Designing a minibinder against a bacterial DUF86 domain-containing protein

The surface this binder covered was built from helices and crowded with charge. Arginines and lysines lay among acidic side chains, interrupted by valines and a few aromatic rings. It belonged to a bacterial DUF86 domain-containing protein, and the binder was a helical miniprotein of 91 residues.

Target sequence: MTTAPKVWARLEFLVRVVRKECRHLLTTNARLFDGGLDLEQLRRLEETPDTAERVEAFVGRFGRLQDTVGDKLLPLLLALLGEKAGSAIDNLDLAERLGWIESTEDWMTMRNLRNQMVHEYVEDMQIFHEALWSGHRFVSRLTGSAENMLNEIERRNAER

Starting binder sequence: MEFDVERLADSLEKNGRFDGLIDVLNYKTDDLEEDYEQVKKMYKILKKKYKELKKNGELTPNEIEPLRIVLLDLKEQVDELKEEIEFEESQ

The two are predicted to dock like this:
Amino acid sequence: MTTAPKVWARLEFLVRVVRKECRHLLTTNARLFDGGLDLEQLRRLEETPDTAERVEAFVGRFGRLQDTVGDKLLPLLLALLGEKAGSAIDNLDLAERLGWIESTEDWMTMRNLRNQMVHEYVEDMQIFHEALWSGHRFVSRLTGSAENMLNEIERRNAER
Amino acid sequence: MEFDVERLADSLEKNGRFDGLIDVLNYKTDDLEEDYEQVKKMYKILKKKYKELKKNGELTPNEIEPLRIVLLDLKEQVDELKEEIEFEESQ
């Protein structure tokens, strides 16, 4: 099946966007976590604007990459392969079968963590701290899933 | 049903709950230019409301962080959507 030029143009753009988002997330991940991030630092974010900005960037970039991959890249890549578009869950299940993500369950866990990191309050800083560290531990899975899809696109592009 | 970012901005002041912020993060359609215009509008309105609430001392620390996270995401979305539109127009 011949893929429309518009689909390939959009895929090429998304490859560049996703690579940039991966780099930005990995940079922020290192800046925020490499020196440790303890609960007391989070309780003092009003007094430490540099740390607050790193937290904001990490949460934003974690969520941004997941949204771009799950809502834009994945459906378009499936369309390239001739797959019927399904629900978001159907698309994730197929991505798991194709080996692009480790599991739909992991993906939904990452989504829930992102929502927690957006909604946590100062009095819930222990939960926020746990969610940040859990997100940190998911970074390699999230970027790895993105890279699997990018590699699939580039392999197919080379064979056109 | 269209997303009403003005209603969301007004609710930030009145009910202390930010359920609509997740809806802002998840906004998309099948129309690239509509997405760009809507995300740009959401960014402008929410940033203006954020500045008003912060200046008036009406945001607690708990309310500041989620809103700043959403504003950062919207700003990046505007920039990326603009680049995508320019890329497609160059094809």

Every structure and binding outcome here was computed, with no experimental measurement behind it.

In the starting model, the binder's helix 4 supplied most of the interface, running from target E46 and E56, past R64, to F13 and A9. Binder helix 2 lay against the target's stretch from R114 to H119. Each trial mutated the best design so far, called the template.

Trial 1. I69R replaced a helix 4 isoleucine that rested against target E56 and V59. Given this mutation, the model expected greatly diminished binding, and the template stayed unchanged. The variant could not be placed reliably on the target, so its contacts were unknown. Arginine might seem a natural partner for target E56, but the isoleucine probably occupied a snug, partly nonpolar site that suited a long, charged side chain poorly.

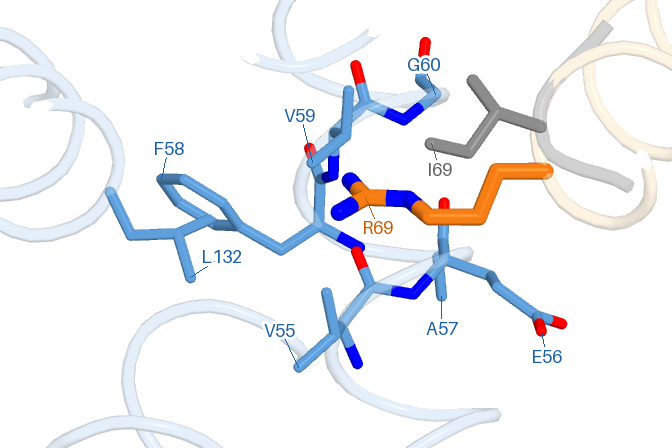
I69R laid onto the template's pose near target E56, V59 and G60, with the old side chain gray, the new one orange and target residues blue. In every panel, a dashed line is a polar contact in that particular model; the text goes by what most predictions agree on, which may be fewer bonds.

Trial 2. L81E/E84D/E88S changed the far end of helix 4. Binder E84 had formed a salt bridge with target R10 and leaned on F13, while L81 and E88 only grazed target K72 and R10, respectively. The predicted consequence was severely weakened binding, and the mutations were dropped. No dependable pose emerged. Aspartate keeps glutamate's charge but is one carbon shorter, so E84D may have fallen short of its partners, though its effect was not isolated.

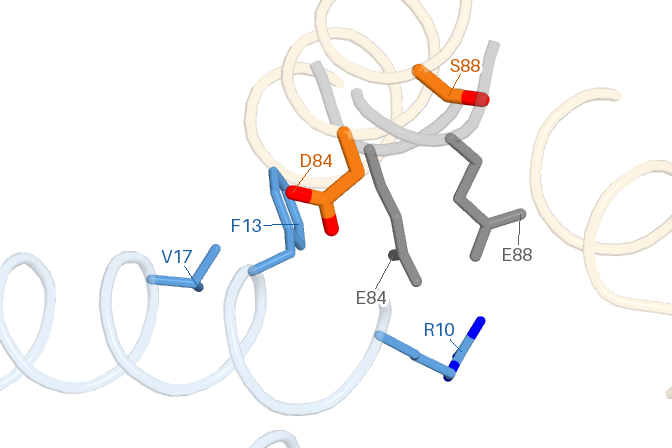
E84D and E88S overlaid on the template's pose, beside target R10, F13 and V17.

Trial 3. E80W/F87Y/E88H put new rings on helix 4. Binder E80 had sat near the like charge of target E21, binder F87 had covered target A9 and F13, and binder E88 had brushed target R10. Scoring suggested far poorer binding, so the template was kept. The binding geometry was uncertain. Any relief of charge repulsion may have been outweighed by tryptophan's bulk or by a tyrosine hydroxyl on a nonpolar patch.

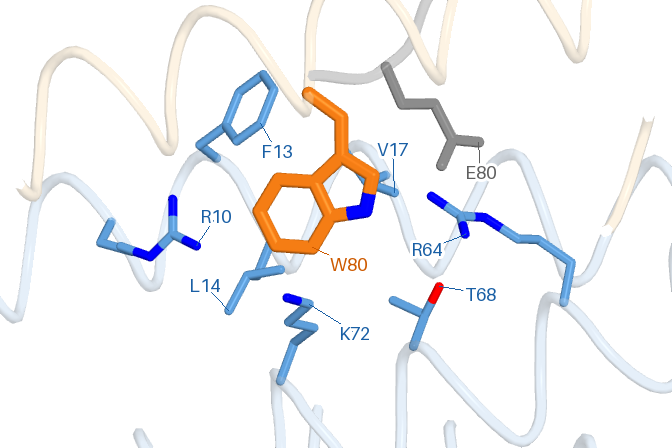
E80W among target F13, V17, R64 and K72.

Trial 4. E65L/I69W/L72Y altered the early turns of helix 4. Binder E65 had pressed against the similarly charged target E56, I69 against target E56 and V59, and L72 against target A57. Following these mutations, the binder was predicted to bind more weakly, and none was retained. The model offered no trustworthy placement. Two larger aromatics may have crowded the target helix, obscuring whatever removing the charge at position 65 did.

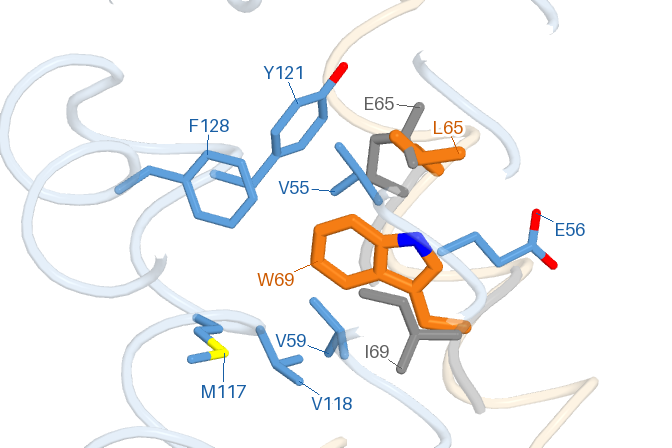
I69W and E65L with target E56, V59, V118 and Y121.

Trial 5. R68H changed a helix 4 arginine that lay along target E56 and formed a salt bridge with it. When it was tried, binding dropped sharply, per the model, and the arginine stayed. The variant had no reliable pose. Histidine is shorter and mostly uncharged at neutral pH, so losing the salt bridge was the likely cost.

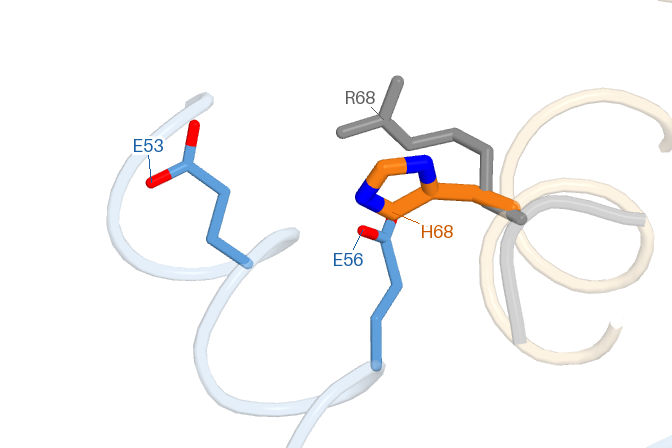
R68H superimposed on the template's pose, near target E53 and E56.

Trial 6. Q77W replaced a glutamine in the middle of helix 4 that nestled against target R64. With this mutation, the model expected diminished binding, and the template stood. Where the variant would sit was unclear. Tryptophan can stack favorably on arginine, but that takes room and the proper orientation, which this site may not have offered.

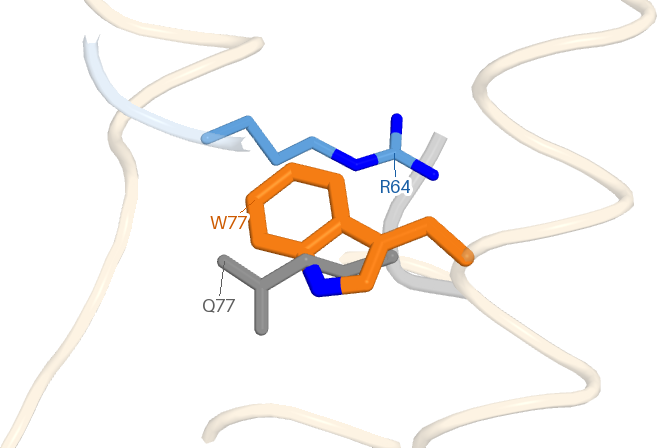
Q77W beside target R64.

Trial 7. K28R/L72P/E76N involved a binder loop lysine touching target D71 and two helix 4 residues: L72, against target A57, and E76, paired with target R61. The computed consequence was much weaker binding, and the set was discarded. No convincing complex emerged. Proline lacks the backbone hydrogen that helical bonding needs, making L72P a natural suspect, although E76N also removed the charge behind a salt bridge.

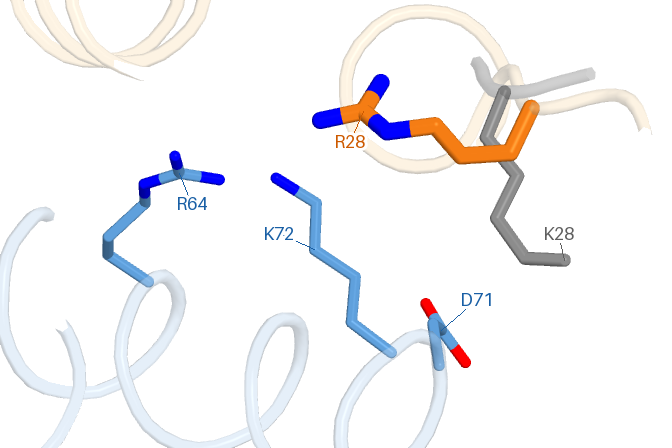
K28R with target R64, D71 and K72.

Trial 8. I22A/I69L/D73E spanned both interface helices. On helix 2, I22 had contacted target N115, V118 and H119. On helix 4, I69 had met target E56 and V59, and D73 had formed a salt bridge with target R64. Scoring pointed to far poorer binding, leaving the template in place. The new contacts could not be read with confidence. Alanine probably gave up helix 2 packing, and the two conservative swaps may have disturbed shape and reach.

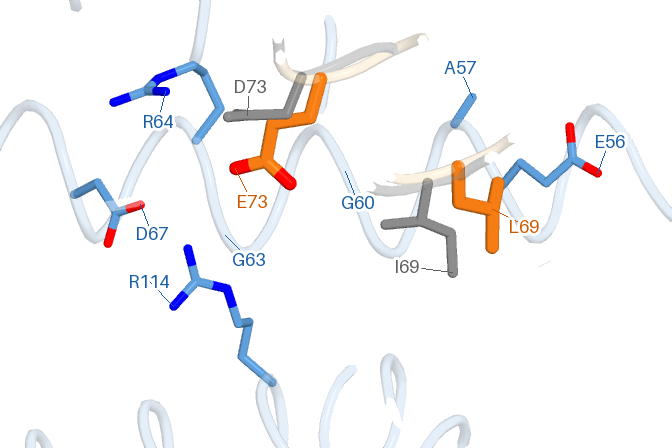
I69L and D73E laid onto the template's pose, near target E56, G60, R64 and D67.

Trial 9. P61D exchanged the proline at the start of helix 4, which rested on target E46. After this mutation, the binder was modelled to bind more weakly, and proline was kept. The aspartate still lay against target E46. Although aspartate often suits the start of a helix, here it brought two negative charges together, a plausible source of the loss.

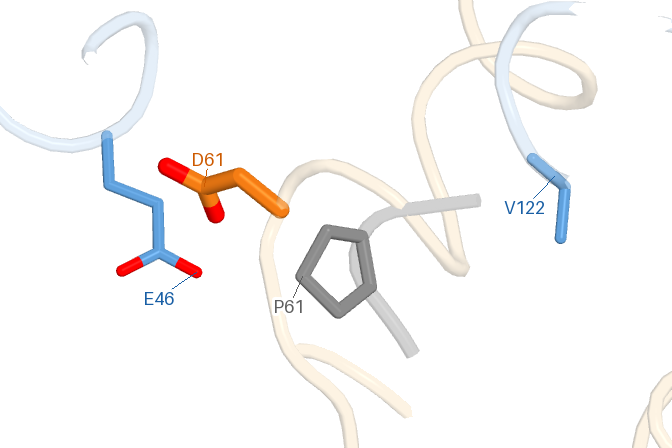
P61D with target E46 and V122.

Trial 10. D19A/L32K/I69V touched three binder helices. D19 on helix 2 had only skimmed target H119, L32 on helix 3 had no consistent partner, and I69 sat against target E56 and V59. With this combination, modelled binding dropped steeply, and the template was unchanged. The model could not settle on a pose. Valine may have left a gap at position 69, or lysine may have unsettled the binder's own fold.

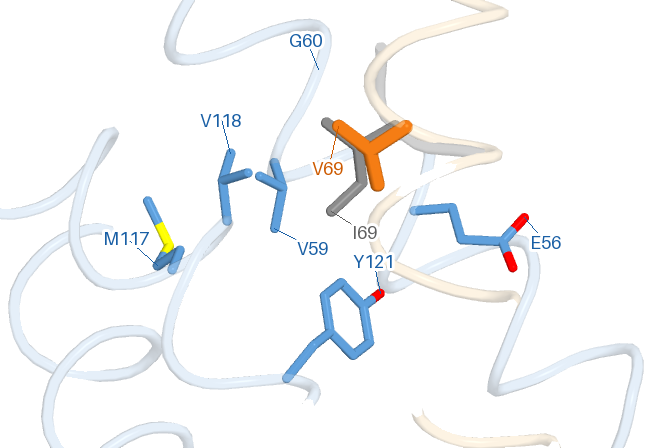
I69V among target E56, V59, V118 and Y121.

Trial 11. F18M/L81D/E88L changed residues that hardly reached the target: F18 on helix 2 near target H119, and L81 and E88 on helix 4 near target K72 and R10. Given these mutations, the model expected improved binding, and the variant became the template. Binder M18 now lay against target H119 and V122, D81 formed a salt bridge with target K72, and L88 settled on target A9 and R10. Elsewhere, binder E80 paired with target K20, while binder D73 came near the like charge of target D67. Binder N62 and Q91 lost their packing on target V122 and A9. Turning marginal contacts into complementary ones probably helped, but no single mutation could take the credit.

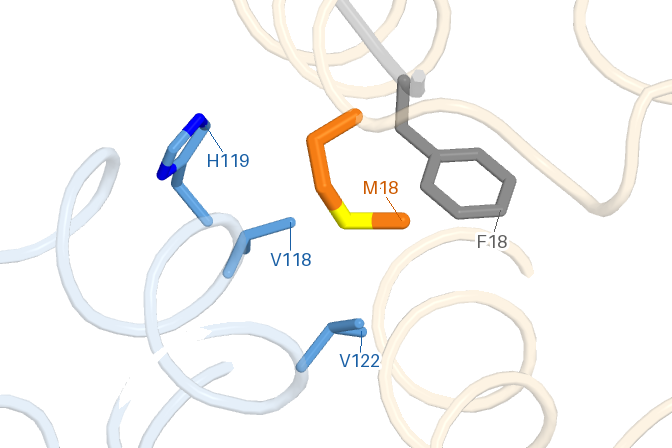
F18M beside target V118, H119 and V122.

Trial 12. L21D/E83R/E84D was made on the new template. On helix 2, L21 had lightly touched target V118. Binder E83 and E84 both leaned on target F13, and E84 also formed salt bridges with target R10 and K72. The predicted consequence was greatly weakened binding, and the mutations were not carried forward. No reliable pose was found. As in trial 2, a shorter acid at position 84 may have lacked reach. Arginine near a basic target patch, or a charge replacing binder L21, could also have hurt.

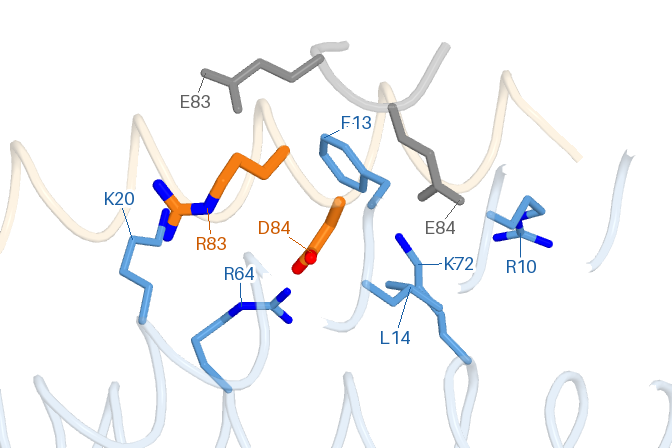
E84D and E83R overlaid on the template's pose, with target R10, F13, K20 and K72.

Trial 13. E65G removed a helix 4 side chain that touched target E56 and Y121, holding its negative charge close to that of E56. Scoring suggested far better binding, and E65G joined the template. The glycine made only glancing contact with either residue. Binder F87 gained contact with target E12, binder K28 came near the like charge of target R111, and binder L25 lost contact with target V118. Relief of charge repulsion was a likely reason for the gain, perhaps helped by reduced crowding. E65L had also removed the charge in trial 4, but with a bigger side chain and two bulky companions.

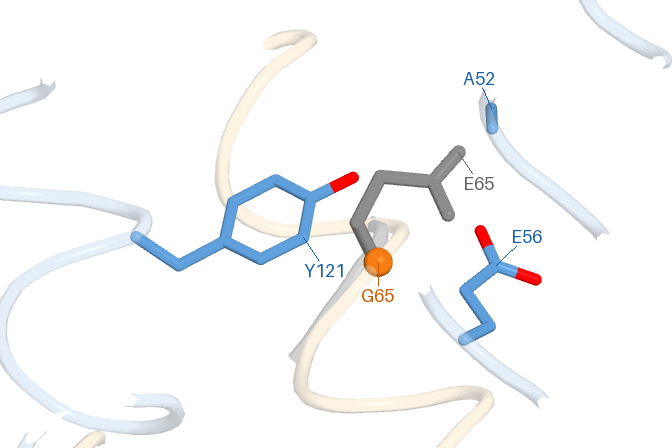
E65G with target A52, E56 and Y121.

Trial 14. I69V/Q77Y/S90K ran along helix 4. I69 had contacted target E56 and V59, Q77 had met target R64, and S90 had no lasting contact. When the set was tried, binding dropped, per the model, and the template was retained. Binder V69 and Y77 kept the same partners, K90 found none, and binder E63 gained contact with target V122. The contacts did not explain the decline, though valine may have filled its site less completely.

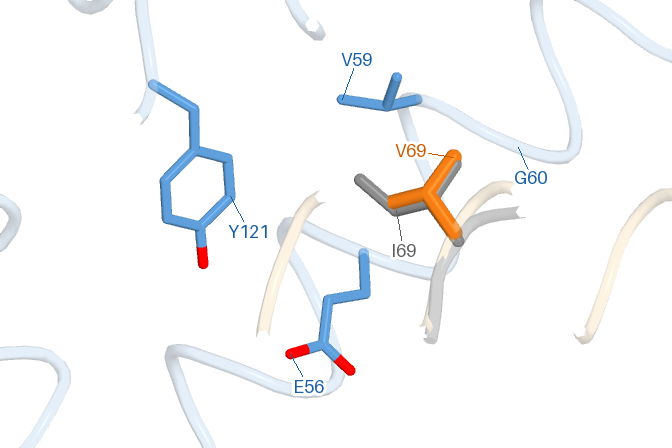
I69V near target E56, V59, G60 and Y121.

Trial 15. E63R/I69F/E80G also stayed within helix 4. E63 had grazed target V122, I69 had rested on target E56 and V59, and E80 had paired with target K20 while sitting near target E21. For this set, the model expected greatly diminished binding, and it was set aside. Binder F69 reached target V118 and Y121 as well as the old partners, R63 made no steady contact, and G80 only brushed target F13. Binder P66 gained contact with target V122, while binder F87 lost target E12. The missing salt bridge, a helix loosened by glycine or an oversized ring could each have outweighed the added contacts.

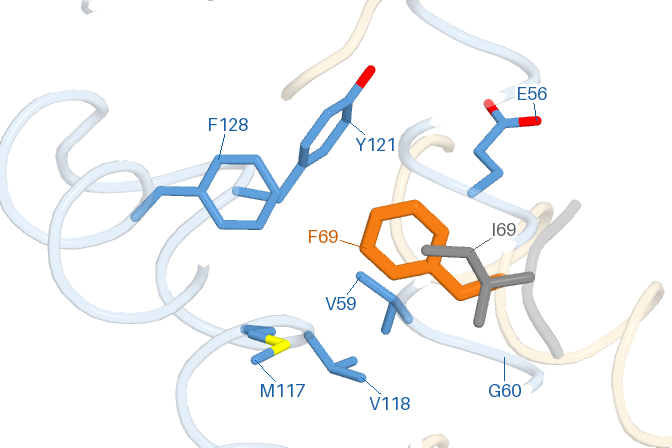
I69F among target E56, V59, V118 and Y121.

Trial 16. L32V/E63K/D81I changed binder L32 and E63, which faintly touched target R10 and V122, and binder D81, the salt bridge partner of target K72. The computed consequence was weakened binding, so the template remained. Binder V32 had no steady contact, K63 stayed marginal, and I81 scarcely reached target K72. Binder E84 also lost its bridge to that lysine, although P66 and I69 gained contact with target V122 and Y121. Depriving target K72 of these acidic partners seemed the likeliest cause.

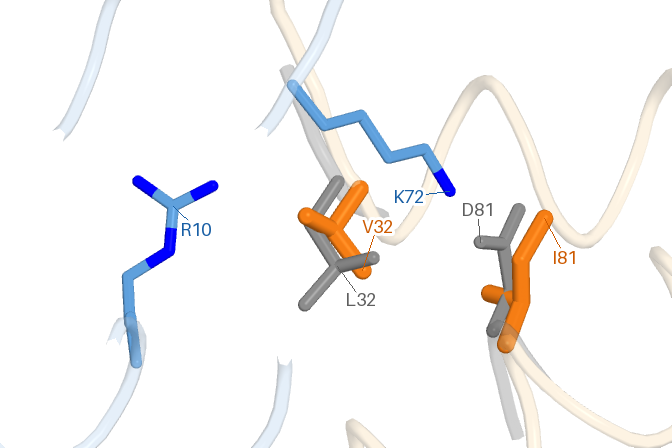
D81I and L32V with target R10 and K72.

Trial 17. K14G/Q77Y/E83D altered a binder loop lysine with no regular target contact, plus Q77 and E83 on helix 4, which lay against target R64 and F13. Scoring suggested essentially unchanged binding, and the template was kept. Binder Y77 and D83 held the same partners, and G14 still had none. Binder I69 gained contact with target Y121, while binder N26 lost a hydrogen bond to target R114. Tyrosine thus appeared tolerable at position 77, hinting that the loss in trial 14 came from another mutation, most plausibly I69V.

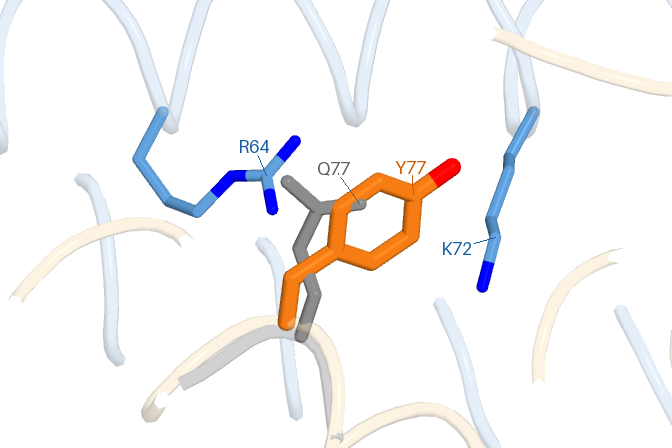
Q77Y beside target R64 and K72.

The best design overall was the template from trial 13, carrying F18M/E65G/L81D/E88L. It was predicted to bind far better than the starting design, with a confidently modelled interface.

Final binder sequence: MEFDVERLADSLEKNGRMDGLIDVLNYKTDDLEEDYEQVKKMYKILKKKYKELKKNGELTPNEIGPLRIVLLDLKEQVDEDKEEIEFLESQ

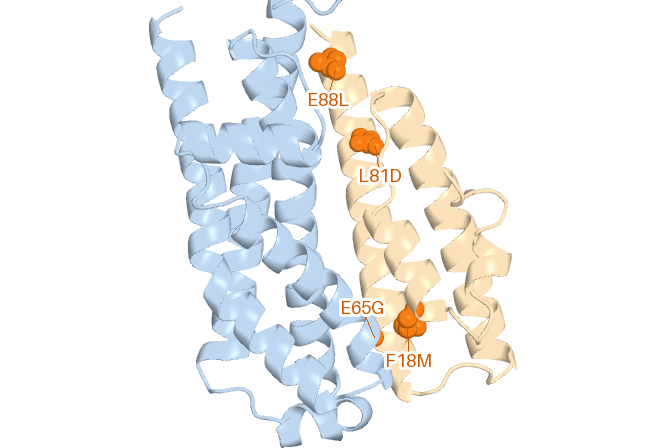
The whole final complex, with the target pale blue, the binder pale orange and the side chains that differ from the start as orange spheres.

The predictions favored a helix 4 that matched the target's changing charge. Near the acidic target E46 and E56, they preferred proline at binder position 61, glycine at 65 and arginine at 68, each supported by a single mutation. Farther along, they favored acids at binder positions 73, 80, 81 and 84, facing target R64, K20, K72 and R10, though that evidence came from contacts and combined mutations.

For packing, the favored design placed isoleucine at position 69 against target E56 and V59, and binder F87 and L88 over the patch around target A9. Helix 2 added nonpolar M18, I22 and L25 along the target's stretch from R114 to V122, while binder K28 paired with target D67 and D71.

The predictions argued against acids at binder positions 61 and 65, histidine at 68 and tryptophan at 77. Less directly, they discouraged shortening binder E84, putting proline in the middle of helix 4 or leaving target K72 without an acidic partner. Every variant that replaced binder I69 was predicted to bind worse, although only arginine was tested alone, so isoleucine remained the best supported choice there.